Mutations in a helical minibinder against a geminivirus Rep endonuclease domain

The starting design is a 66-residue minibinder that lays two helices against the endonuclease domain of the replication-associated protein (Rep) of Bean golden yellow mosaic virus. All structures and binding effects here are model predictions, and experiments might show something different.

Target sequence: RVQSKNYFLTYPRCTIPKEEALSQLQKIHTTTNKKFIKVCEERHDNGEPHLHALIQFEGKFICTNKRLFDLVSTTRSAHFHPNIQGAKSSSDVKEYIDKDGVTIEWGQF

Starting binder sequence: SEEEEEEEELLEDIREIIRQFREKVAQLIRDPGDEQVFQNIIAAIITLRDVTRDLIEVRRRRRRNQ

Structure prediction before any mutation:
């Protein structure tokens, strides 16, 4: 069980494009309204693709479903289960939001 | 105690879920055809079930440890 306004999601070895990931994350049903989503495409030094996402809710969101944020690949029939972390500090959130690179956003922070 | 703190956190979470549930129900009353709000209400009910189950287990553990 995680309870936070801000959620960090890490999808190792995930090849879903950032636009598709954003679309899937926007569609999940949550008790608290989503305010802001940022998705980042990254690669490890070994070339392995990763996705990272920040979801900010309008208030504290209590998450009891470990599969709530899973992404589904339409091309590989694969599920990508993220590491889910509630953000511990506002500086960590700001650092993520200021992140440059292959990113896409929805909403207003 | 740690068990007392865990129980209080779960109770606080239950109160917050109920507040969010009431807010969504009020939205649905204003617009009864809002499928998104309806689904968010279902999500709140499921979340409440899960947190309540956790609370019951904490209270059972506390009774065993007395």
């Amino acid at each position: 069980r995680v309870q936070s306004k801000n959620y960090f999601l890490t999808y190792p070895r995930c090849t879903i494009p950032k636009e598709e990931a954003l679309s899937q994350l926007q569609k999940i049903h949550t008790t608290t309204n989503k305010k802001f989503i940022k998705v980042c495409e990254e690669r490890h030094d070994n070339g392995e693709p990763h996705l990272h996402a920040l979801i900010q809710f309008e208030g504290k969101f209590i998450c009891t479903n470990k599969r709530l944020f899973d992404l589904v690949s339409t091309t590989r029939s694969a599920h990508f289960h993220p590491n889910i972390q509630g953000a511990k500090s506002s500086s960590d959130v700001k650092e993520y939001i200021d992140k440059d690179g292959v990113t896409i956003e929805w909403g207003q922070f | 105690s740690e068990e007392e703190e865990e129980e209080e956190e779960l109770l606080e979470d239950i109160r917050e879920i109920i507040r969010q549930f009431r807010e969504k129900v009020a939205q649905l009353i204003r617009d009864p055809g809002d499928e998104q709000v309806f689904q968010n209400i279902i999500a709140a009910i499921i979340t409440l079930r899960d947190v309540t189950r956790d609370l019951i287990e904490v209270r059972r553990r506390r009774r065993r440890n007395q």

On binder helix 1, E9, L10 and D13 gather around target R1, with the two acids forming salt bridges to it. E9 also hydrogen bonds to target Q3, and D13 pairs with target K60. Binder D13, E16 and I17 rest against target I62, a strand residue. Further along, binder Q20 hydrogen bonds to target T31, T32 and the K60 backbone, and binder K24 to target N33. On helix 2, binder Q36, Q39, N40 and A44 line the target loop from H29 to T31, while T47 meets target I62 and D50 hydrogen bonds to target T64. Each design is built on, and compared with, the best one so far, called the reference.

When D13I and D54Y are applied to the starting binder, predicted binding goes down. In the reference, binder D13 pairs with target R1 and K60, whereas binder D54 only grazes R1. The variant cannot be placed reliably, so its contacts are unknown. Removing acids beside a basic patch is a plausible cause, but the effects of the two mutations cannot be separated, and neither is kept.

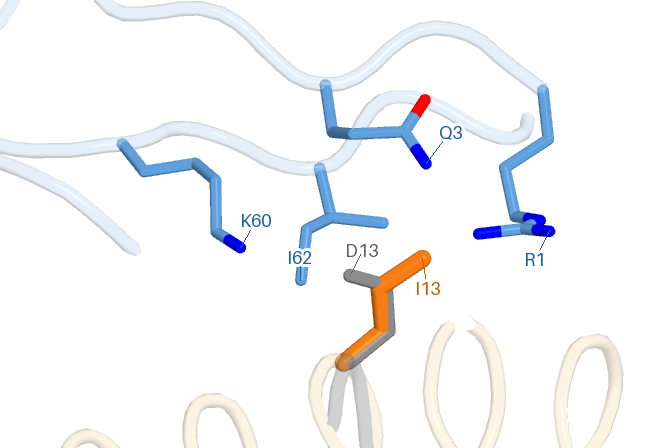
D13I is overlaid on the reference pose near target R1, Q3, K60 and I62, with the old side chain gray, the new one orange and target residues blue. Each close-up shows one of several predicted models, with close polar atoms joined by dashes; the text follows the consensus of the predictions, so the two can differ.

Here N40Q, on helix 2, is examined. Modelled binding is greatly enhanced by it. Binder N40 lies against target T30 and hydrogen bonds to its backbone. Q40 retains that bond and adds one to target N33. Glutamine carries the same amide one methylene further out, which probably lets it span both parts of the loop. This design becomes the reference.

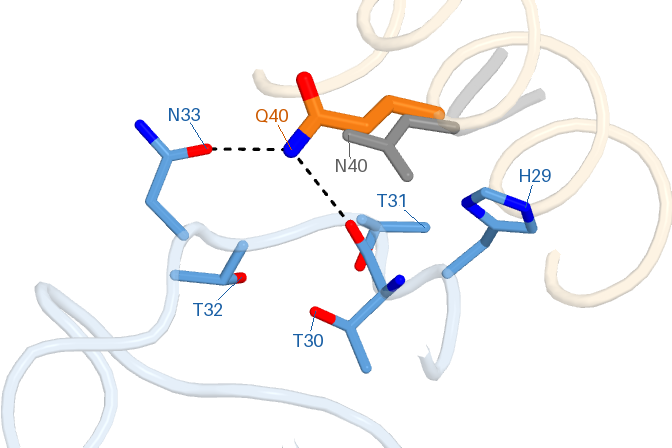
N40Q is shown with the target loop from H29 to N33.

D13W, when placed in the reference, shifts predicted binding very unfavorably. Binder D13 forms salt bridges with target R1 and K60 and sits against Q3 and I62; with tryptophan, no dependable binding arrangement emerges. The indole is both uncharged and much larger, so lost charge pairing, crowding or both may be responsible. D13 stays.

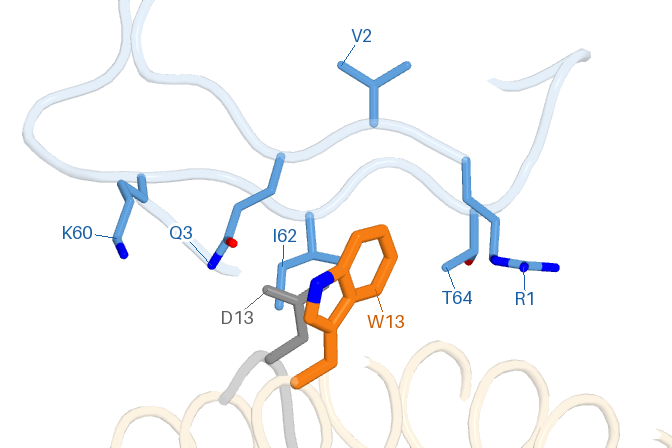
D13W is shown with target R1, Q3, K60, I62 and their neighbors.

The V51T variant is predicted to lose affinity for the target. Valine and threonine at this helix 2 position both make only marginal contact with target R1, I62 and T64, and binder A44 gains a contact with target T31. These contacts do not explain the loss. A hydroxyl may be less suitable than a methyl group in this setting, and valine is retained.

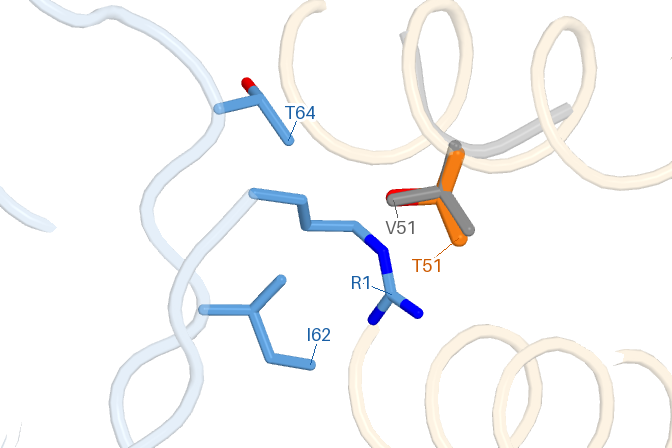
V51T is shown with target R1, I62 and T64.

If Q40I is made, binding is expected to be compromised. Isoleucine cannot form the side-chain hydrogen bonds that binder Q40 makes to the target T30 backbone and N33, and it merely brushes target H29, T30 and T31. Binder Q20 also loses its bond to the target K60 backbone while settling against T31. The loop appears to need a polar partner here, and the reference keeps Q40.

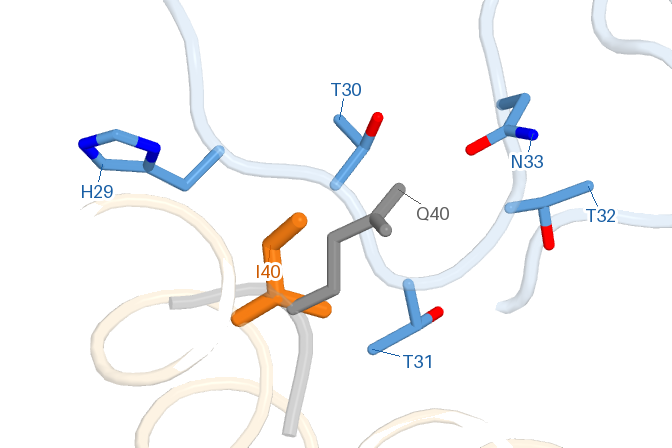
Q40I is shown with target H29, T30, T31, T32 and N33.

With T47I applied to the binder, computed binding goes up. Binder T47, on helix 2, contacts target I62, whereas I47 reaches both F61 and I62. A larger nonpolar side chain plausibly covers these hydrophobic strand residues better. Elsewhere, binder D54 gains a salt bridge to target R1, and binder Q20 exchanges its hydrogen bond to target T32 for simple packing. T47I joins N40Q in the reference.

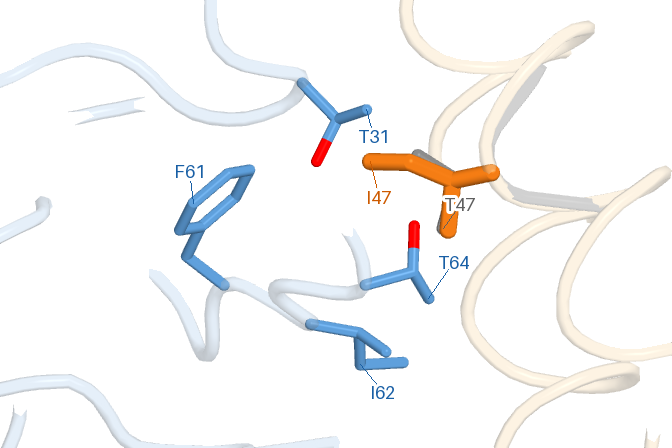
T47I is shown with target T31, F61, I62 and T64.

The next design carries I29R, on helix 1. Predicted binding is essentially unaffected by it. Neither isoleucine nor arginine makes a persistent contact with the target, which probably explains why so large a chemical change matters so little. The mutation is not carried forward.

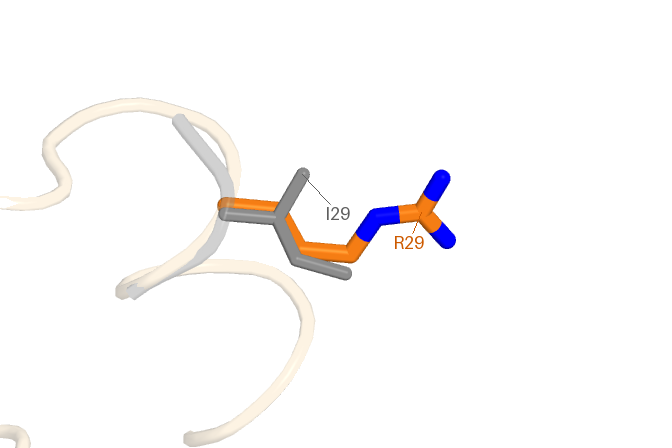
I29R is shown with no target residue close enough to draw.

Placed in the reference, L10W shifts modelled binding unfavorably. Binder W10 lies against target R1, as leucine does, but other interactions disappear: the salt bridge from binder E9 to R1, the hydrogen bond from binder D13 to target Q3, and the contact of binder Q20 with target T32. The bulky ring may disturb its polar neighbors without adding a new partner. L10 is retained.

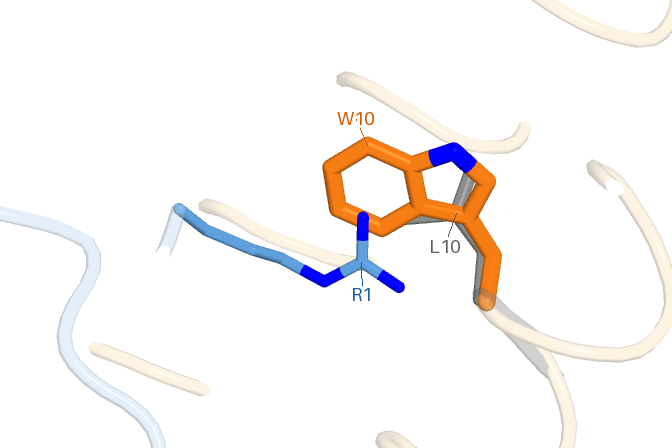
L10W is shown with target R1.

The R53Q variant is expected to keep roughly the affinity of the reference. This helix 2 position has no lasting contact with the target as either arginine or glutamine, so its positive charge seems to matter little to the interface. The reference is unchanged.

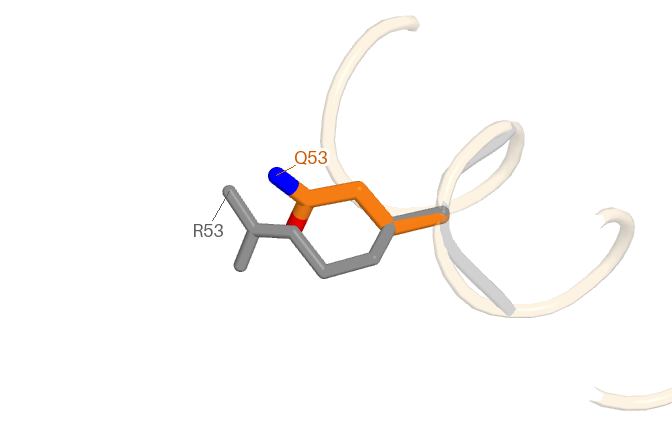
R53Q is shown on the binder, with no target residue in drawing range.

If D13W and K24T are made together, binding is predicted to be severely compromised. In the reference, binder D13 pairs with target R1, hydrogen bonds to Q3 and touches I62, while binder K24 hydrogen bonds to target N33. The double mutant has no trustworthy placement on the target. D13W alone is strongly unfavorable in an earlier reference and could account for the result, leaving the effect of K24T unknown. Both are discarded.

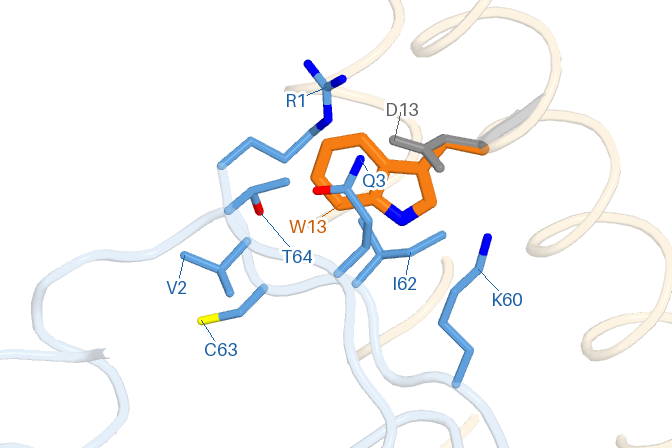
D13W is overlaid on the reference pose, with target residues including R1, Q3, K60 and I62.

When the reversion Q40N is applied, predicted binding goes down. Binder N40 still bonds to the target T30 backbone and rests against H29 and T30, but the bond to target N33 is gone. A new contact between binder Q20 and target T31 does not make up the difference. Both asparagine and isoleucine lack the N33 bond, supporting the inference that the reach of the glutamine amide matters. Q40 stays.

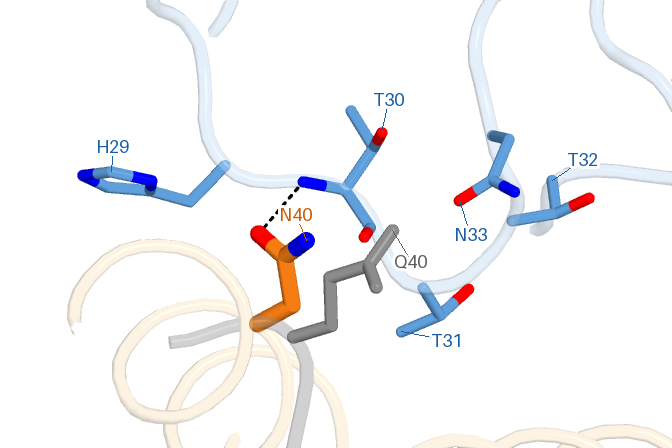
Q40N is shown beside target residues H29 through N33.

Here D13N and D50H are examined together. Computed binding is greatly diminished by them. Asparagine approximates the shape of binder D13 without the charge that pairs with target R1, and histidine replaces the binder carboxylate that hydrogen bonds to target T64. The variant's position is too uncertain to assign contacts. The result fits a need for charge at position 13, but D50H could equally contribute. Neither mutation is adopted.

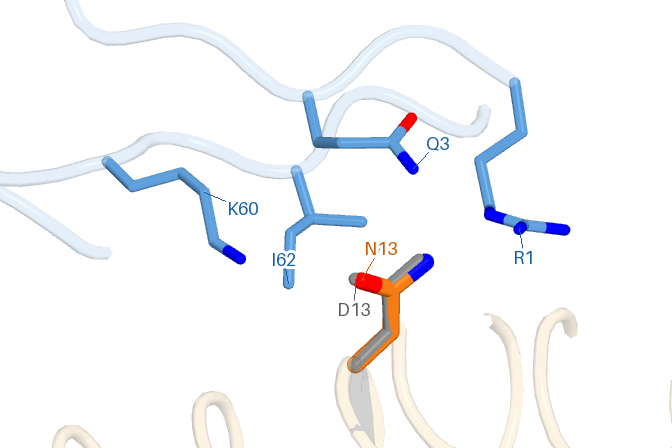
D13N is overlaid on the reference pose, with target R1, Q3, K60 and I62.

Q39T, when introduced into the reference, causes a large unfavorable shift in predicted binding. Both side chains contact target H29, and the differences appear elsewhere. Binder I17 moves from target I62 to T31, binder K24 loses its bond to target N33, and binder I47 loses target F61. A short, β-branched residue on helix 2 may alter how both helices sit on the target. Q39 is retained.

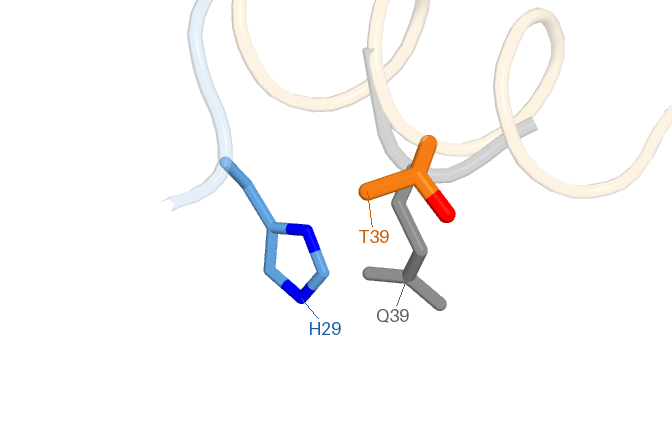
Q39T is shown with target H29.

The E9Q variant is modelled as having about the same affinity as the reference. Binder E9 forms a salt bridge with target R1 and a hydrogen bond with Q3, whereas Q9 only skims them. Binder E6, about a turn away, takes up a salt bridge to R1, which may compensate. With no clear gain, the reference keeps E9.

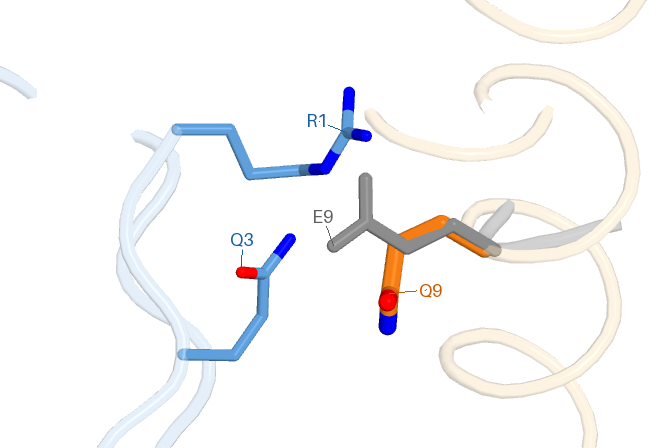
E9Q is shown with target R1 and Q3.

If E16M is made, binding is expected to suffer greatly. Methionine lies against target K60 and I62, as binder E16 does, and the only interaction lost is the hydrogen bond from binder D13 to target Q3. The contacts alone hardly explain so large an effect. Glutamate may provide attraction to the basic K60 even without a persistent salt bridge. E16 stays.

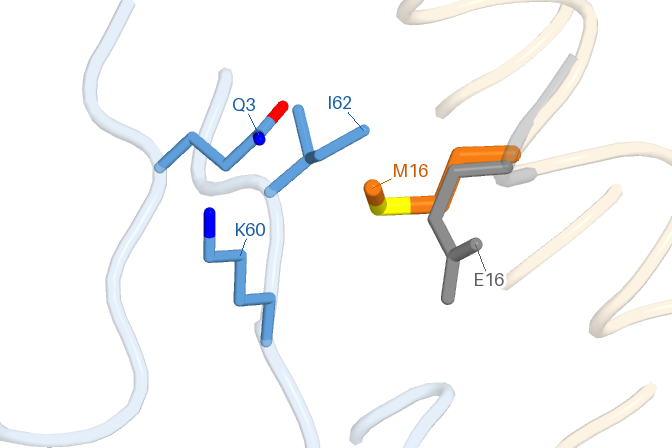
E16M is shown with target Q3, K60 and I62.

When D34N is applied to the binder, predicted binding stays about flat. The residue lies in the loop between the helices and has no stable target contact in either form. The salt bridge from binder D54 to target R1 disappears without evident cost, suggesting that it contributes little. The mutation is not kept.

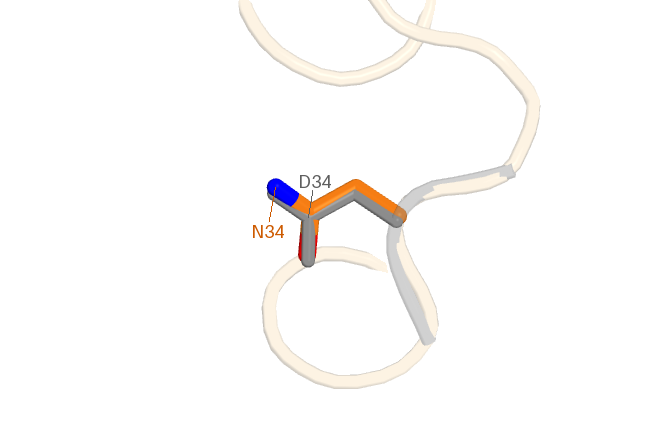
D34N is shown with no target residue near enough to include.

The next design combines E12D and I17V, both on helix 1. Modelled binding is enhanced by the pair. Binder position 12 makes no persistent target contact with either acid, and V17 rests on target I62 as I17 does. Binder Q20 shifts its packing from target T32 to T31. The smaller valine might let the helix settle differently, but the contacts give no clear explanation, and neither mutation is tested alone. Both are carried forward.

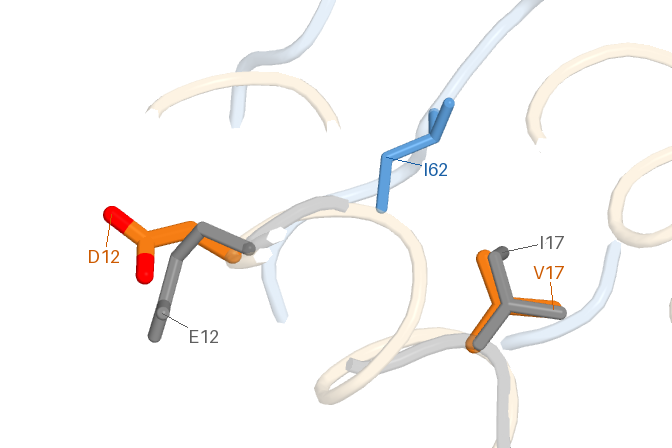
I17V and E12D are shown with target I62.

The best design overall carries E12D, I17V, N40Q and T47I. It is predicted to bind far better than the starting design, and its interface is modelled with confidence.

Final binder sequence: SEEEEEEEELLDDIREVIRQFREKVAQLIRDPGDEQVFQQIIAAIIILRDVTRDLIEVRRRRRRNQ

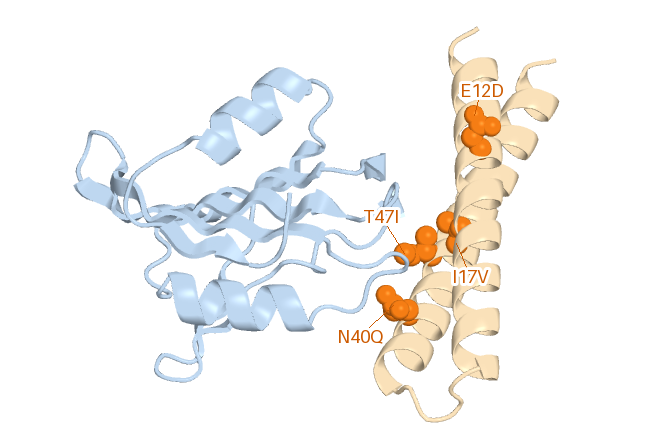
The whole final complex is shown with the target pale blue, the binder pale orange and side chains that differ from the start as orange spheres.

Against this target, the predictions favor acidic binder residues facing target R1 and K60, particularly D13 and E16, while the charge of binder E9 appears dispensable, perhaps because E6 is nearby. At the hydrophobic strand, they favor aliphatic side chains of moderate size: binder I47 against target F61 and I62, and V17, supported only together with E12D, against I62. Along the target loop from H29 to N33, they favor glutamine at binder positions 39 and 40, the latter linking the target T30 backbone and N33. Binder Q20, K24 and D50 supply further modelled hydrogen bonds, although their individual importance is untested.

The predictions disfavor tryptophan at binder positions 10 and 13, methionine at 16, threonine at 39 and 51, and a shorter or nonpolar side chain at 40. Every design that removes binder D13 fares worse. The mutations tried away from the interface, at binder positions 29, 34 and 53, offer no predicted benefit.